# Mutating an antibody Fv against a YdhG-like protein

The target is a bacterial YdhG-like domain-containing protein.

Target sequence: MSGKRPATVDEYIRNAPDAAQPHLRRLRAILRKVAPAAIETLKWNTPFFVEPRFLFSYSAHKAHLSFAAGADAMQAFADELAQQQTTTHFLKVGYDQPLPEDLIRRMAEYQLQQVSQRSSDSFW

Starting Fv, numbered sequentially along each chain: VH: EVQLVQSGAEVKKPGESLKISCKGSGYTFARYNYGWVRQMPGKGLEWMGIILLRFSVIRYSPSFQGQVTISADKSITTAYLQWSSLKASDTAMYYCARDGPYGGYDYFDLWGQGTLVTVSS VL: DIVMTQTPLSSPVTLGQPASISCRSSQSLLNIFEINLLSWLQQRPGQPPRLLIYEASKRFSGVPDRFSGSGAGTDFTLKISRVEAEDVGVYYCMQSMELPPTFGGGTKVEIK

The predicted pose of the binder on its target:
Amino acid sequence: MSGKRPATVDEYIRNAPDAAQPHLRRLRAILRKVAPAAIETLKWNTPFFVEPRFLFSYSAHKAHLSFAAGADAMQAFADELAQQQTTTHFLKVGYDQPLPEDLIRRMAEYQLQQVSQRSSDSFW
Amino acid sequence: EVQLVQSGAEVKKPGESLKISCKGSGYTFARYNYGWVRQMPGKGLEWMGIILLRFSVIRYSPSFQGQVTISADKSITTAYLQWSSLKASDTAMYYCARDGPYGGYDYFDLWGQGTLVTVSS
Amino acid sequence: DIVMTQTPLSSPVTLGQPASISCRSSQSLLNIFEINLLSWLQQRPGQPPRLLIYEASKRFSGVPDRFSGSGAGTDFTLKISRVEAEDVGVYYCMQSMELPPTFGGGTKVEIK
């Protein structure tokens, strides 16, 4: 079942583990609402929101998803993220845990605001 | 079939203006991004800037900011590079190159044949 | 800007023998998704550049399998397993990790 790379974010989600799909669809819905003008695309076989700079990405793993909204957001929300599993760049959410929807929304809003204020910044 | 075709060689004098073109064909032009690369005689490659068509965004290398203007016309599937006032130091080969779809800043998978610009002092 | 350093400057090679080209970056080209944002270009005499390798090791469509890329972080290598006459030209590495993208100085491969 892994012989064909998905061509769209819809296909990516459909090909993800069954346990992942409710979290992925909910995460995508939150991010679409935060950045309705962003383009959803696949880059490095991973969903991205881009406008035209990197805003967000997420990926499905066997037992968890990973969500990235930029290093500045990871720092700005560090106190709340202390209650979550994280890496330097990613919030990790197990499929058996509730998606921290309000935290994700606020991190995404923060990232959108930061990126939109940097009209002369590099693409990333 | 899938190609970028650039306008012909130019011989100009310092102070003159110039606009060179890069026409894409055989694919959906507006789905991609278009960069310009300078190669001075006997030298390597220099990234000048890019237009991200889907977003109507243009970005320049700091070395070329204010020196050139990048633009495109989707209706005729053509990207442009232009100078308002050429200098002798602008003598070079100029390539347009296609950057992968949407996001930008990826890799150049298709290159034009180049446009030689000669500016005599 | 990220500085890209290529060695050797010139690589004269006997037909049918291997060639190896090194590219070193002044900072890591590995992004947060563990992708190395390094590509290799070939410029034959009198021709535009063409893409050979992207993401450090992925061969672009239509590129012969005698071309291979390897490396990660700051050190990258392009190998040609058996050099053919059509492989004569200048090879460039290019980073797309940061704006502006930058190129190495080039390595000339020629038949001796």
């Amino acid at each position: 079942m892994s012989g064909k790379r998905p061509a769209t974010v819809d296909e990516y989600i459909r090909n993800a583990p069954d346990a992942a799909q409710p979290h992925l669809r909910r995460l995508r819905a939150i991010l679409r609402k935060v950045a309705p003008a962003a383009i959803e695309t696949l880059k490095w076989n991973t969903p991205f929101f881009v406008e035209p700079r990197f805003l967000f990405s997420y990926s499905a793993h066997k037992a968890h998803l990973s969500f990235a909204a930029g290093a500045d957001a990871m720092q700005a929300f560090a106190d709340e993220l202390a209650q979550q599993q994280t890496t330097t760049h990613f919030l990790k959410v197990g499929y058996d845990q509730p998606l921290p929807e309000d935290l994700i929304r606020r991190m995404a809003e923060y990232q959108l605001q930061q990126v939109s204020q940097r009209s002369s910044d590099s693409f990333w | 079939e899938v190609q970028l075709v650039q306008s012909g060689a130019e011989v100009k004098k310092p102070g003159e203006s110039l606009k060179i073109s890069c026409k894409g064909s055989g694919y959906t032009f507006a789905r991609y991004n278009y960069g310009w690369v300078r190669q001075m005689p006997g030298k390597g490659l220099e990234w000048m800037g890019i237009i991200l068509l889907r977003f109507s965004v243009i970005r320049y290398s700091p070395s070329f900011q204010g020196q050139v203007t990048i633009s495109a016309d989707k209706s005729i599937t053509t990207a442009y590079l232009q100078w308002s006032s050429l200098k002798a130091s602008d003598t070079a080969m100029y390539y347009c190159a296609r950057d992968g779809p949407y996001g930008g800043y990826d890799y150049f998978d298709l290159w034009g044949q180049g446009t030689l610009v000669t500016v005599s002092s | 800007d990220i500085v890209m350093t290529q060695t050797p400057l010139s690589s004269p090679v006997t037909l049918g023998q291997p060639a190896s080209i090194s590219c070193r970056s002044s900072q890591s080209l590995l992004n947060i998704f563990e992708i190395n944002l390094l590509s290799w270009l070939q410029q034959r005499p009198g021709q535009p550049p063409r893409l050979l390798i992207y993401e450090a090791s992925k061969r672009f469509s239509g590129v012969p399998d005698r071309f291979s890329g390897s490396g990660a972080g700051t050190d990258f290598t392009l190998k040609i397993s058996r050099v053919e006459a059509e492989d004569v030209g200048v090879y460039y590495c290019m980073q797309s990790m940061e704006l502006p993208p930058t190129f190495g100085g080039g390595t000339k491969v020629e038949i001796k």

Every structure and outcome here is a computed view of the interface, with no laboratory measurement behind it.

## Heavy Tyr102→Glu, Gly103→Tyr and Gly104→Thr

In the starting design, our reference, heavy Tyr102 grazes target Thr41, while the two CDR-H3 glycines skim target Lys43, Val50, Pro52 and Phe123. Is it fair to say that replacing all three outperforms the reference?

Yes, the mutant is predicted to bind better, and it becomes the reference. Heavy Tyr103 rests against target Ile39 and heavy Thr104 against target Lys43, while heavy Glu102 finds no lasting partner. The added side chains probably fill space that glycine leaves empty, though no single mutation can claim the gain.

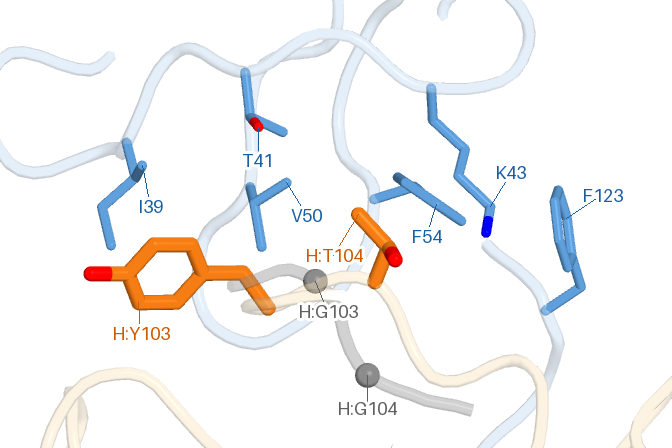
Heavy Gly103→Tyr and Gly104→Thr near target Ile39, Lys43 and Phe123, with old side chains gray, new ones orange and target residues blue. Only one of the repeated predictions is pictured each time, with dashes for its possible hydrogen bonds; some don't hold up in repeat predictions, and the text doesn't count them.

## Heavy Arg31→Asp and Val57→Asp, light Met97→Arg

Heavy Val57 brushes target Pro52; heavy Arg31 and light Met97 make no consistent contact. Do these substitutions give a better, worse or equivalent binder?

A worse one, by prediction. Light Arg97 reaches target Trp124, heavy Asp57 still brushes target Pro52, and heavy Asp31 stays unengaged. A carboxylate beside a nonpolar proline ring may be costly, but any of the three mutations could be responsible.

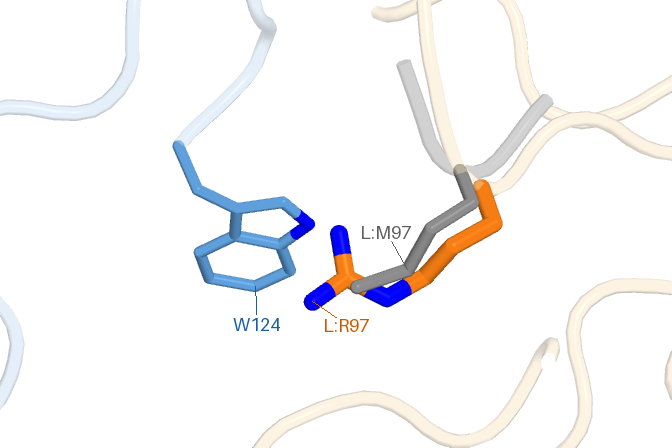
Light Met97→Arg beside target Trp124.

## Heavy Thr104→Ile

Heavy Thr104 lies against target Lys43. Does isoleucine here hold the target more tightly?

Seemingly not; the modelled grip stays similar, and threonine remains. Heavy Ile104 meets target Thr41, Lys43, Phe48 and Phe123. This partly aromatic patch appears to accept either β-branched side chain, and touching more of it brings no evident advantage.

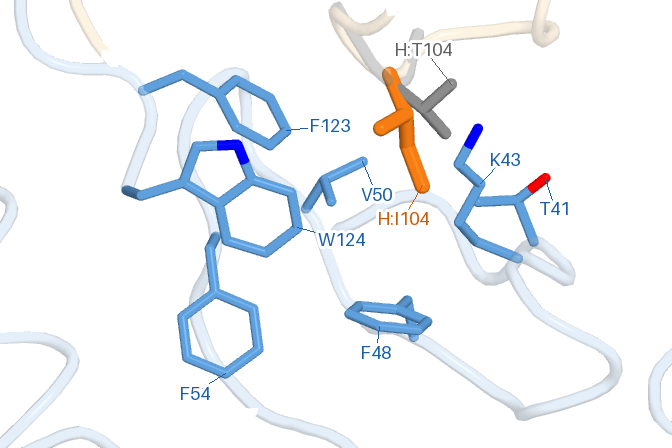
Heavy Thr104→Ile among target Thr41, Lys43, Phe48 and Phe123.

## Heavy Arg59→Ile and Pro101→Arg, light Ile32→Arg

Heavy Arg59 forms a salt bridge with target Asp121, heavy Pro101 grazes target Lys43, and light Ile32 leans on target His89. Can we say this mutant outperforms the reference?

No, it is predicted to fall far short, and it docks differently. Heavy Ile59 now meets target Trp44, heavy Arg101 only skims target Lys43, and light Arg32 lies loosely by target Pro17 and Ala60. Plausible causes include the lost salt bridge, a positive charge near lysine, and another in place of a hydrophobic contact.

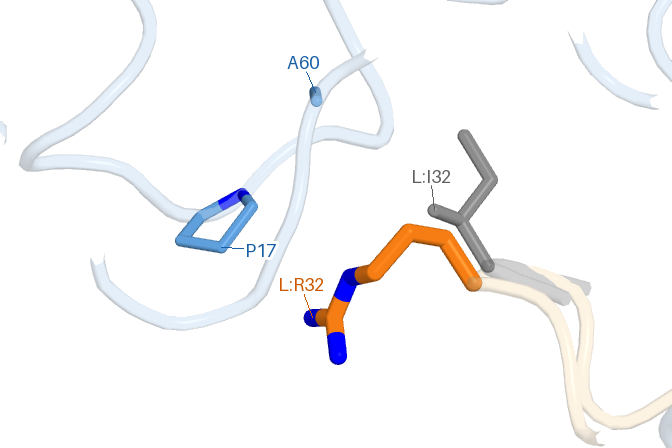
Light Ile32→Arg near target Pro17 and Ala60, with the old binder laid onto the new pose.

## Heavy Leu52→Tyr and Thr104→Glu, light Glu55→Val

Heavy Leu52 sits against target Pro52 and heavy Thr104 against target Lys43, while light Glu55 touches and hydrogen-bonds to target Trp44. Should we expect better, worse or equivalent binding?

Far worse, in the prediction. Heavy Tyr52 keeps the proline contact, but light Val55 loses hold of the target, and heavy Glu104 pairs with target Arg5. Heavy Arg59 and Tyr103 also slip off target Asp121 and Ile39, respectively. The new salt bridge apparently cannot repay these scattered losses.

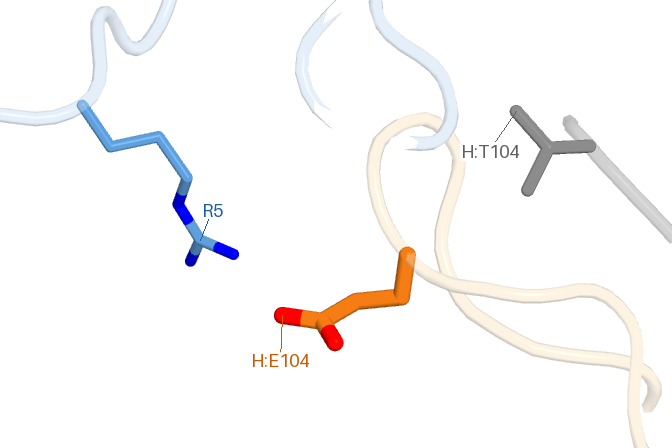
Heavy Thr104→Glu near target Arg5, with the old binder laid onto the new pose.

## Heavy Tyr105→Val

Heavy Tyr105, in CDR-H3, makes only glancing contact with target Arg53. Does the smaller valine tighten the grip?

Apparently not; predicted binding is about the same, so tyrosine stays. Heavy Val105 settles against target Phe123. Since such different side chains fare alike, this position probably contributes little.

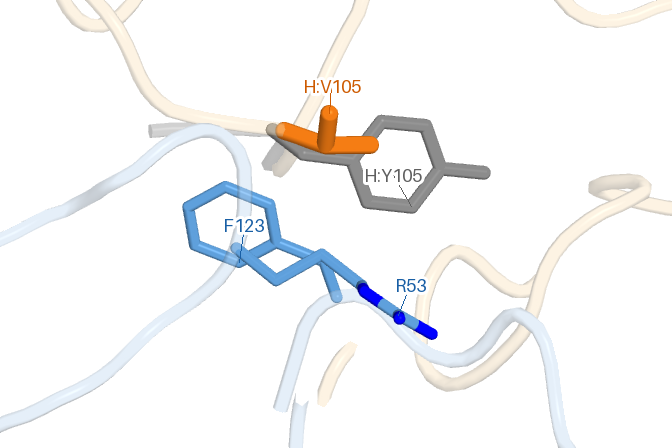
Heavy Tyr105→Val with target Arg53 and Phe123.

## Heavy Thr104→Asp

Heavy Thr104 touches the positively charged target Lys43. Would you say that aspartate here outperforms the reference?

It does not; it is predicted to underperform. Heavy Asp104 forms no salt bridge with the lysine and merely grazes target Pro52 and Phe123. Given that isoleucine is tolerated, the likely problem is stripping water from a carboxylate in largely nonpolar surroundings. A nearby opposite charge does not guarantee a pairing.

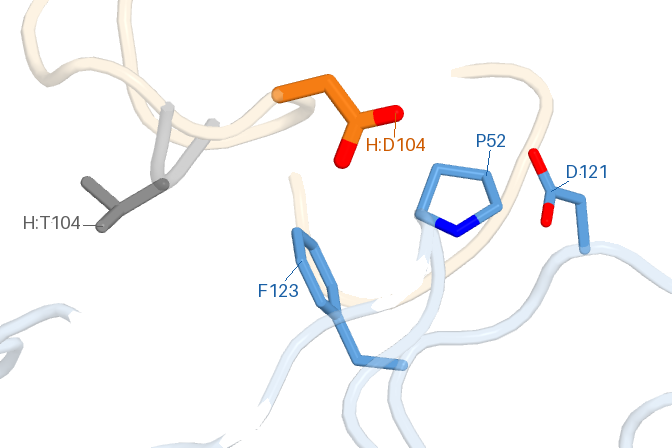
Heavy Thr104→Asp near target Pro52, Asp121 and Phe123, with the old binder laid onto the new pose.

## Light Asn31→Tyr

Light Asn31, in CDR-L1, just reaches target Trp44. Is the tyrosine mutant better, worse or equivalent?

Its computed binding is worse. Light Tyr31 contacts target Trp44, Phe123 and Trp124 and hydrogen-bonds to the last, but light Phe33 loses its own contact with that residue. The new ring may be competing with a neighbor that uses the space better.

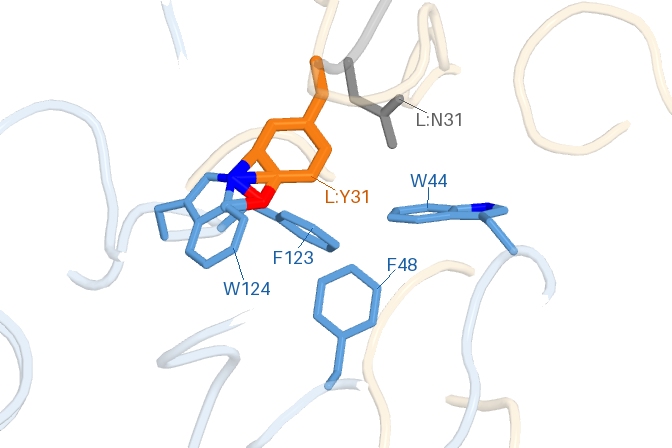
Light Asn31→Tyr among target Trp44, Phe48, Phe123 and Trp124.

## Heavy Phe55→Tyr, Val57→Tyr and Asp106→Tyr

Heavy Phe55 nestles among target Ile39, Val50, Glu51 and Pro52, and heavy Val57 brushes that proline. Heavy Asp106 forms a salt bridge with target Lys43. Do three tyrosines hold on more tightly?

Seemingly not; the modelled grip loosens greatly. Heavy Tyr55 retains only target Ile39 and Glu51, while heavy Tyr57 rests on target Pro52. Heavy Tyr106 touches target Lys43 and Trp44 but offers no charge. The missing bridge and the poorer fit at heavy position 55 are both reasonable suspects.

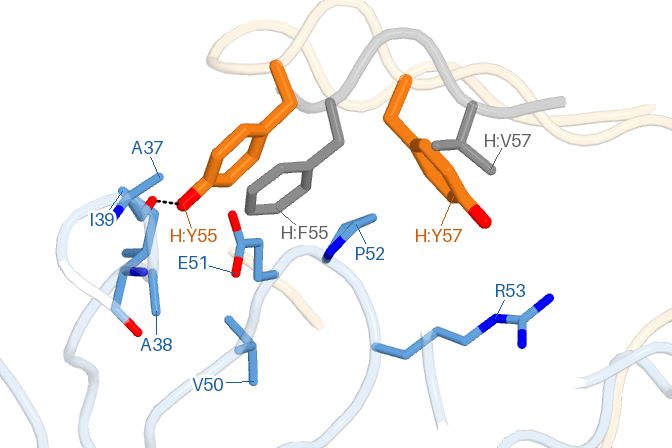
Heavy Phe55→Tyr and Val57→Tyr near target Ile39, Val50, Glu51 and Pro52.

## Heavy Asp106→Gln, light Ile32→Thr and Phe33→Val

Heavy Asp106 pairs with target Lys43, light Ile32 meets target His89, and light Phe33 sits among target Trp44, Phe48, Ser57, Phe90 and Trp124. Is it fair to expect this mutant to beat the reference?

No, it is predicted to do far worse. No reliable bound arrangement emerges, so we cannot read new contacts. Removing a charge pair while shrinking two hydrophobic side chains probably takes away too much support at once.

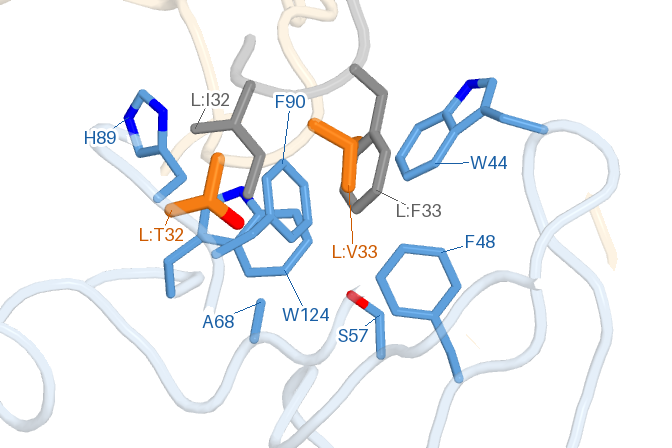
Light Phe33→Val and Ile32→Thr with target Trp44, Phe48, His89 and Phe90.

## Light Met97→Gly

Light Met97, in CDR-L3, has no regular partner on the target. Is a mutant without its side chain better, worse or equivalent?

Roughly equivalent in predicted binding, so methionine is kept. Light Gly97 is similarly unengaged, which may explain the tolerance. Heavy Arg59 loses its close packing with target Asp121, at no clear cost.

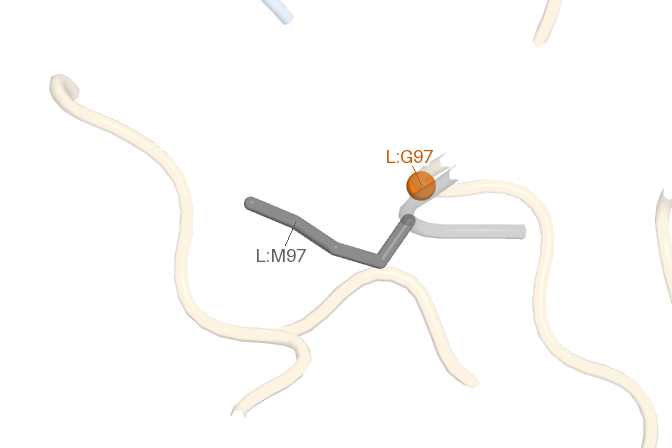
Light Met97→Gly, with no target residue close enough to draw.

## Light Glu55→Trp

Light Glu55, in CDR-L2, lies against target Trp44 and hydrogen-bonds to it. Does a tryptophan here grip more firmly?

Apparently not; the computed hold weakens. Light Trp55 still touches target Trp44, but the hydrogen bond is gone, and a new backbone hydrogen bond between heavy Glu102 and target Thr41 does not compensate. This spot seems to suit a polar partner better than aromatic bulk.

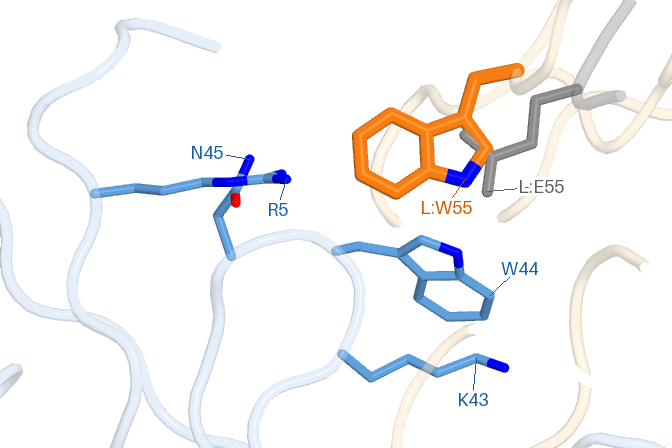
Light Glu55→Trp near target Arg5, Lys43, Trp44 and Asn45.

## Heavy Phe55→Ile, Thr104→Trp and Asp106→Tyr

Heavy Phe55 covers target Ile39, Val50, Glu51 and Pro52, while heavy Thr104 and Asp106 engage target Lys43, the latter through a salt bridge. Can we say this combination outperforms the reference?

No, it is predicted to underperform by a wide margin. Heavy Trp104 spreads over target Lys43, Phe48, Val50 and Phe123, but heavy Ile55 keeps only target Ile39 and Pro52. Heavy Tyr106 again touches target Lys43 and Trp44 without a salt bridge. Every mutant lacking heavy Asp106 has fared far worse, which suggests that its charge matters, although other mutations always accompany the loss.

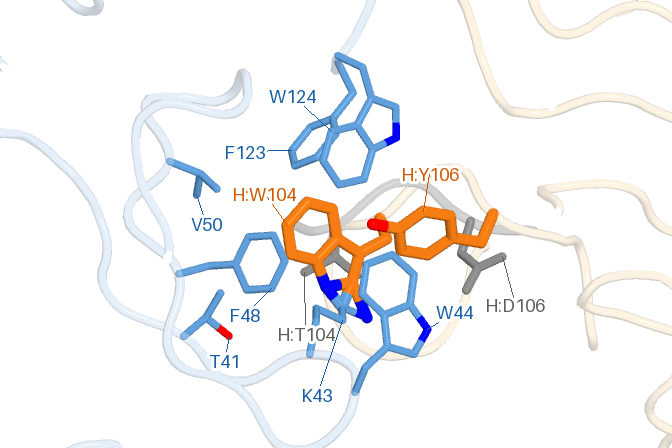
Heavy Thr104→Trp and Asp106→Tyr among target Lys43, Trp44, Phe48 and Phe123.

## Light Ile32→Met

Light Ile32, in CDR-L1, rests against target His89. Does methionine make a better, worse or equivalent binder?

A better one, by prediction, and this mutant becomes the reference. Light Met32 keeps target His89 and adds target Phe54 and Phe90. Its longer, unbranched side chain can probably bend to fit these rings, and its polarizable sulfur suits aromatic neighbors.

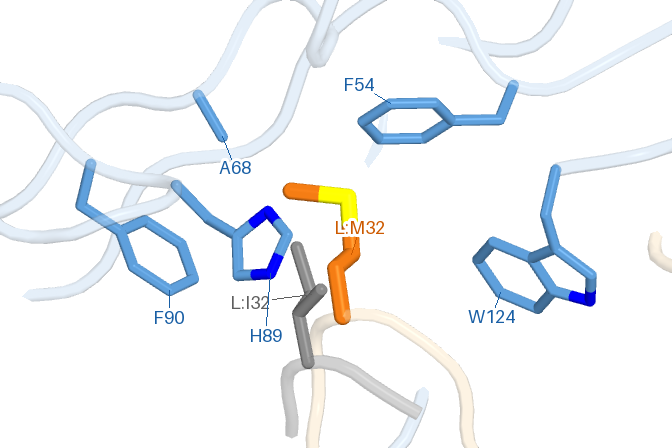
Light Ile32→Met beside target Phe54, His89 and Phe90.

## Heavy Asn33→Tyr and Val57→Asp, light Met32→Ile

Heavy Asn33 has no stable contact, heavy Val57 lies on target Pro52, and light Met32 spans target Phe54, His89 and Phe90. Does this mutant hold on more tightly?

Seemingly not; its predicted grip loosens. Heavy Tyr33 hydrogen-bonds to the backbone of target Pro52, and heavy Asp57 sits against that proline. Light Ile32 touches target His89, Phe90 and Trp124 but misses Phe54. Heavy Arg59 loses its packing with target Asp121 and approaches the like-charged target Arg53. Giving up methionine probably explains some of the decline, and the aspartate may add to it.

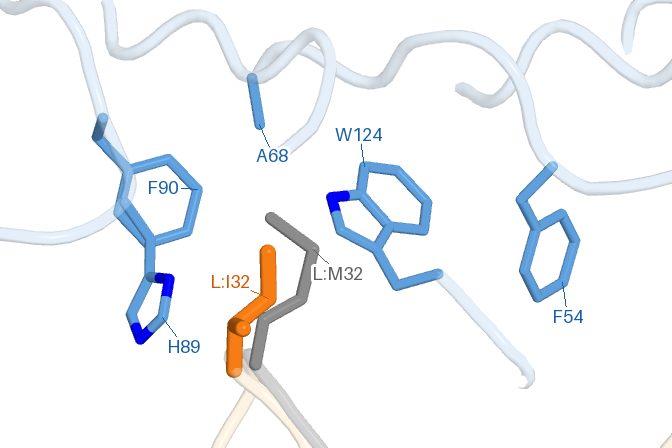
Light Met32→Ile near target Phe54, His89, Phe90 and Trp124.

## What does this target want from a binder?

The best design carries heavy Tyr102→Glu, Gly103→Tyr and Gly104→Thr with light Ile32→Met. It is predicted to bind far better than the start, with moderate confidence in the modelled interface.

Final sequence: VH: EVQLVQSGAEVKKPGESLKISCKGSGYTFARYNYGWVRQMPGKGLEWMGIILLRFSVIRYSPSFQGQVTISADKSITTAYLQWSSLKASDTAMYYCARDGPEYTYDYFDLWGQGTLVTVSS VL: DIVMTQTPLSSPVTLGQPASISCRSSQSLLNMFEINLLSWLQQRPGQPPRLLIYEASKRFSGVPDRFSGSGAGTDFTLKISRVEAEDVGVYYCMQSMELPPTFGGGTKVEIK

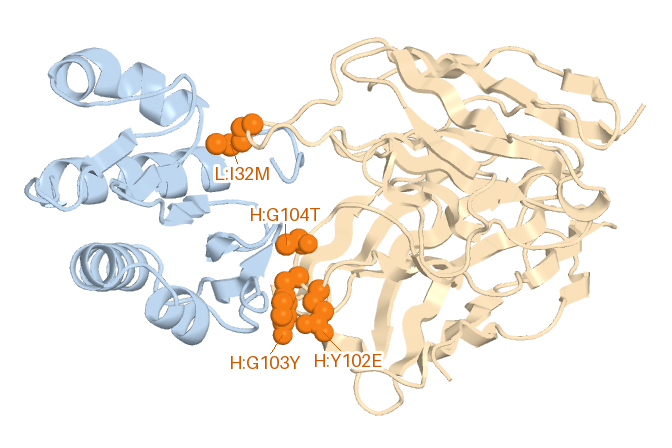
The whole final complex, with the target pale blue, the binder pale orange and side chains that differ from the start as orange spheres.

The predictions favor well-fitted hydrophobic side chains on two patches. On one, flexible light Met32 meets target Phe54, His89 and Phe90, while aromatic light Phe33 sits among target Trp44, Phe48, Phe90 and Trp124. On the other, heavy Leu52, Phe55, Val57 and Tyr103 cover the surface around target Ile39 and Pro52. Heavy position 104 suits a modest, uncharged residue such as threonine or isoleucine.

They also favor precisely placed charges. In the final model, heavy Asp106 and light Glu55 both pair with target Lys43, light Glu55 hydrogen-bonds to target Trp44, and heavy Arg59 pairs with target Asp121.

Single mutants argue against aspartate at heavy 104, tyrosine at light 31 and tryptophan at light 55. Combined mutants warn, less directly, against aspartate at heavy 57 and against replacing heavy Phe55, Arg59 or Asp106, or light Phe33. Above all, the predictions favor adding contacts only where the existing ones survive.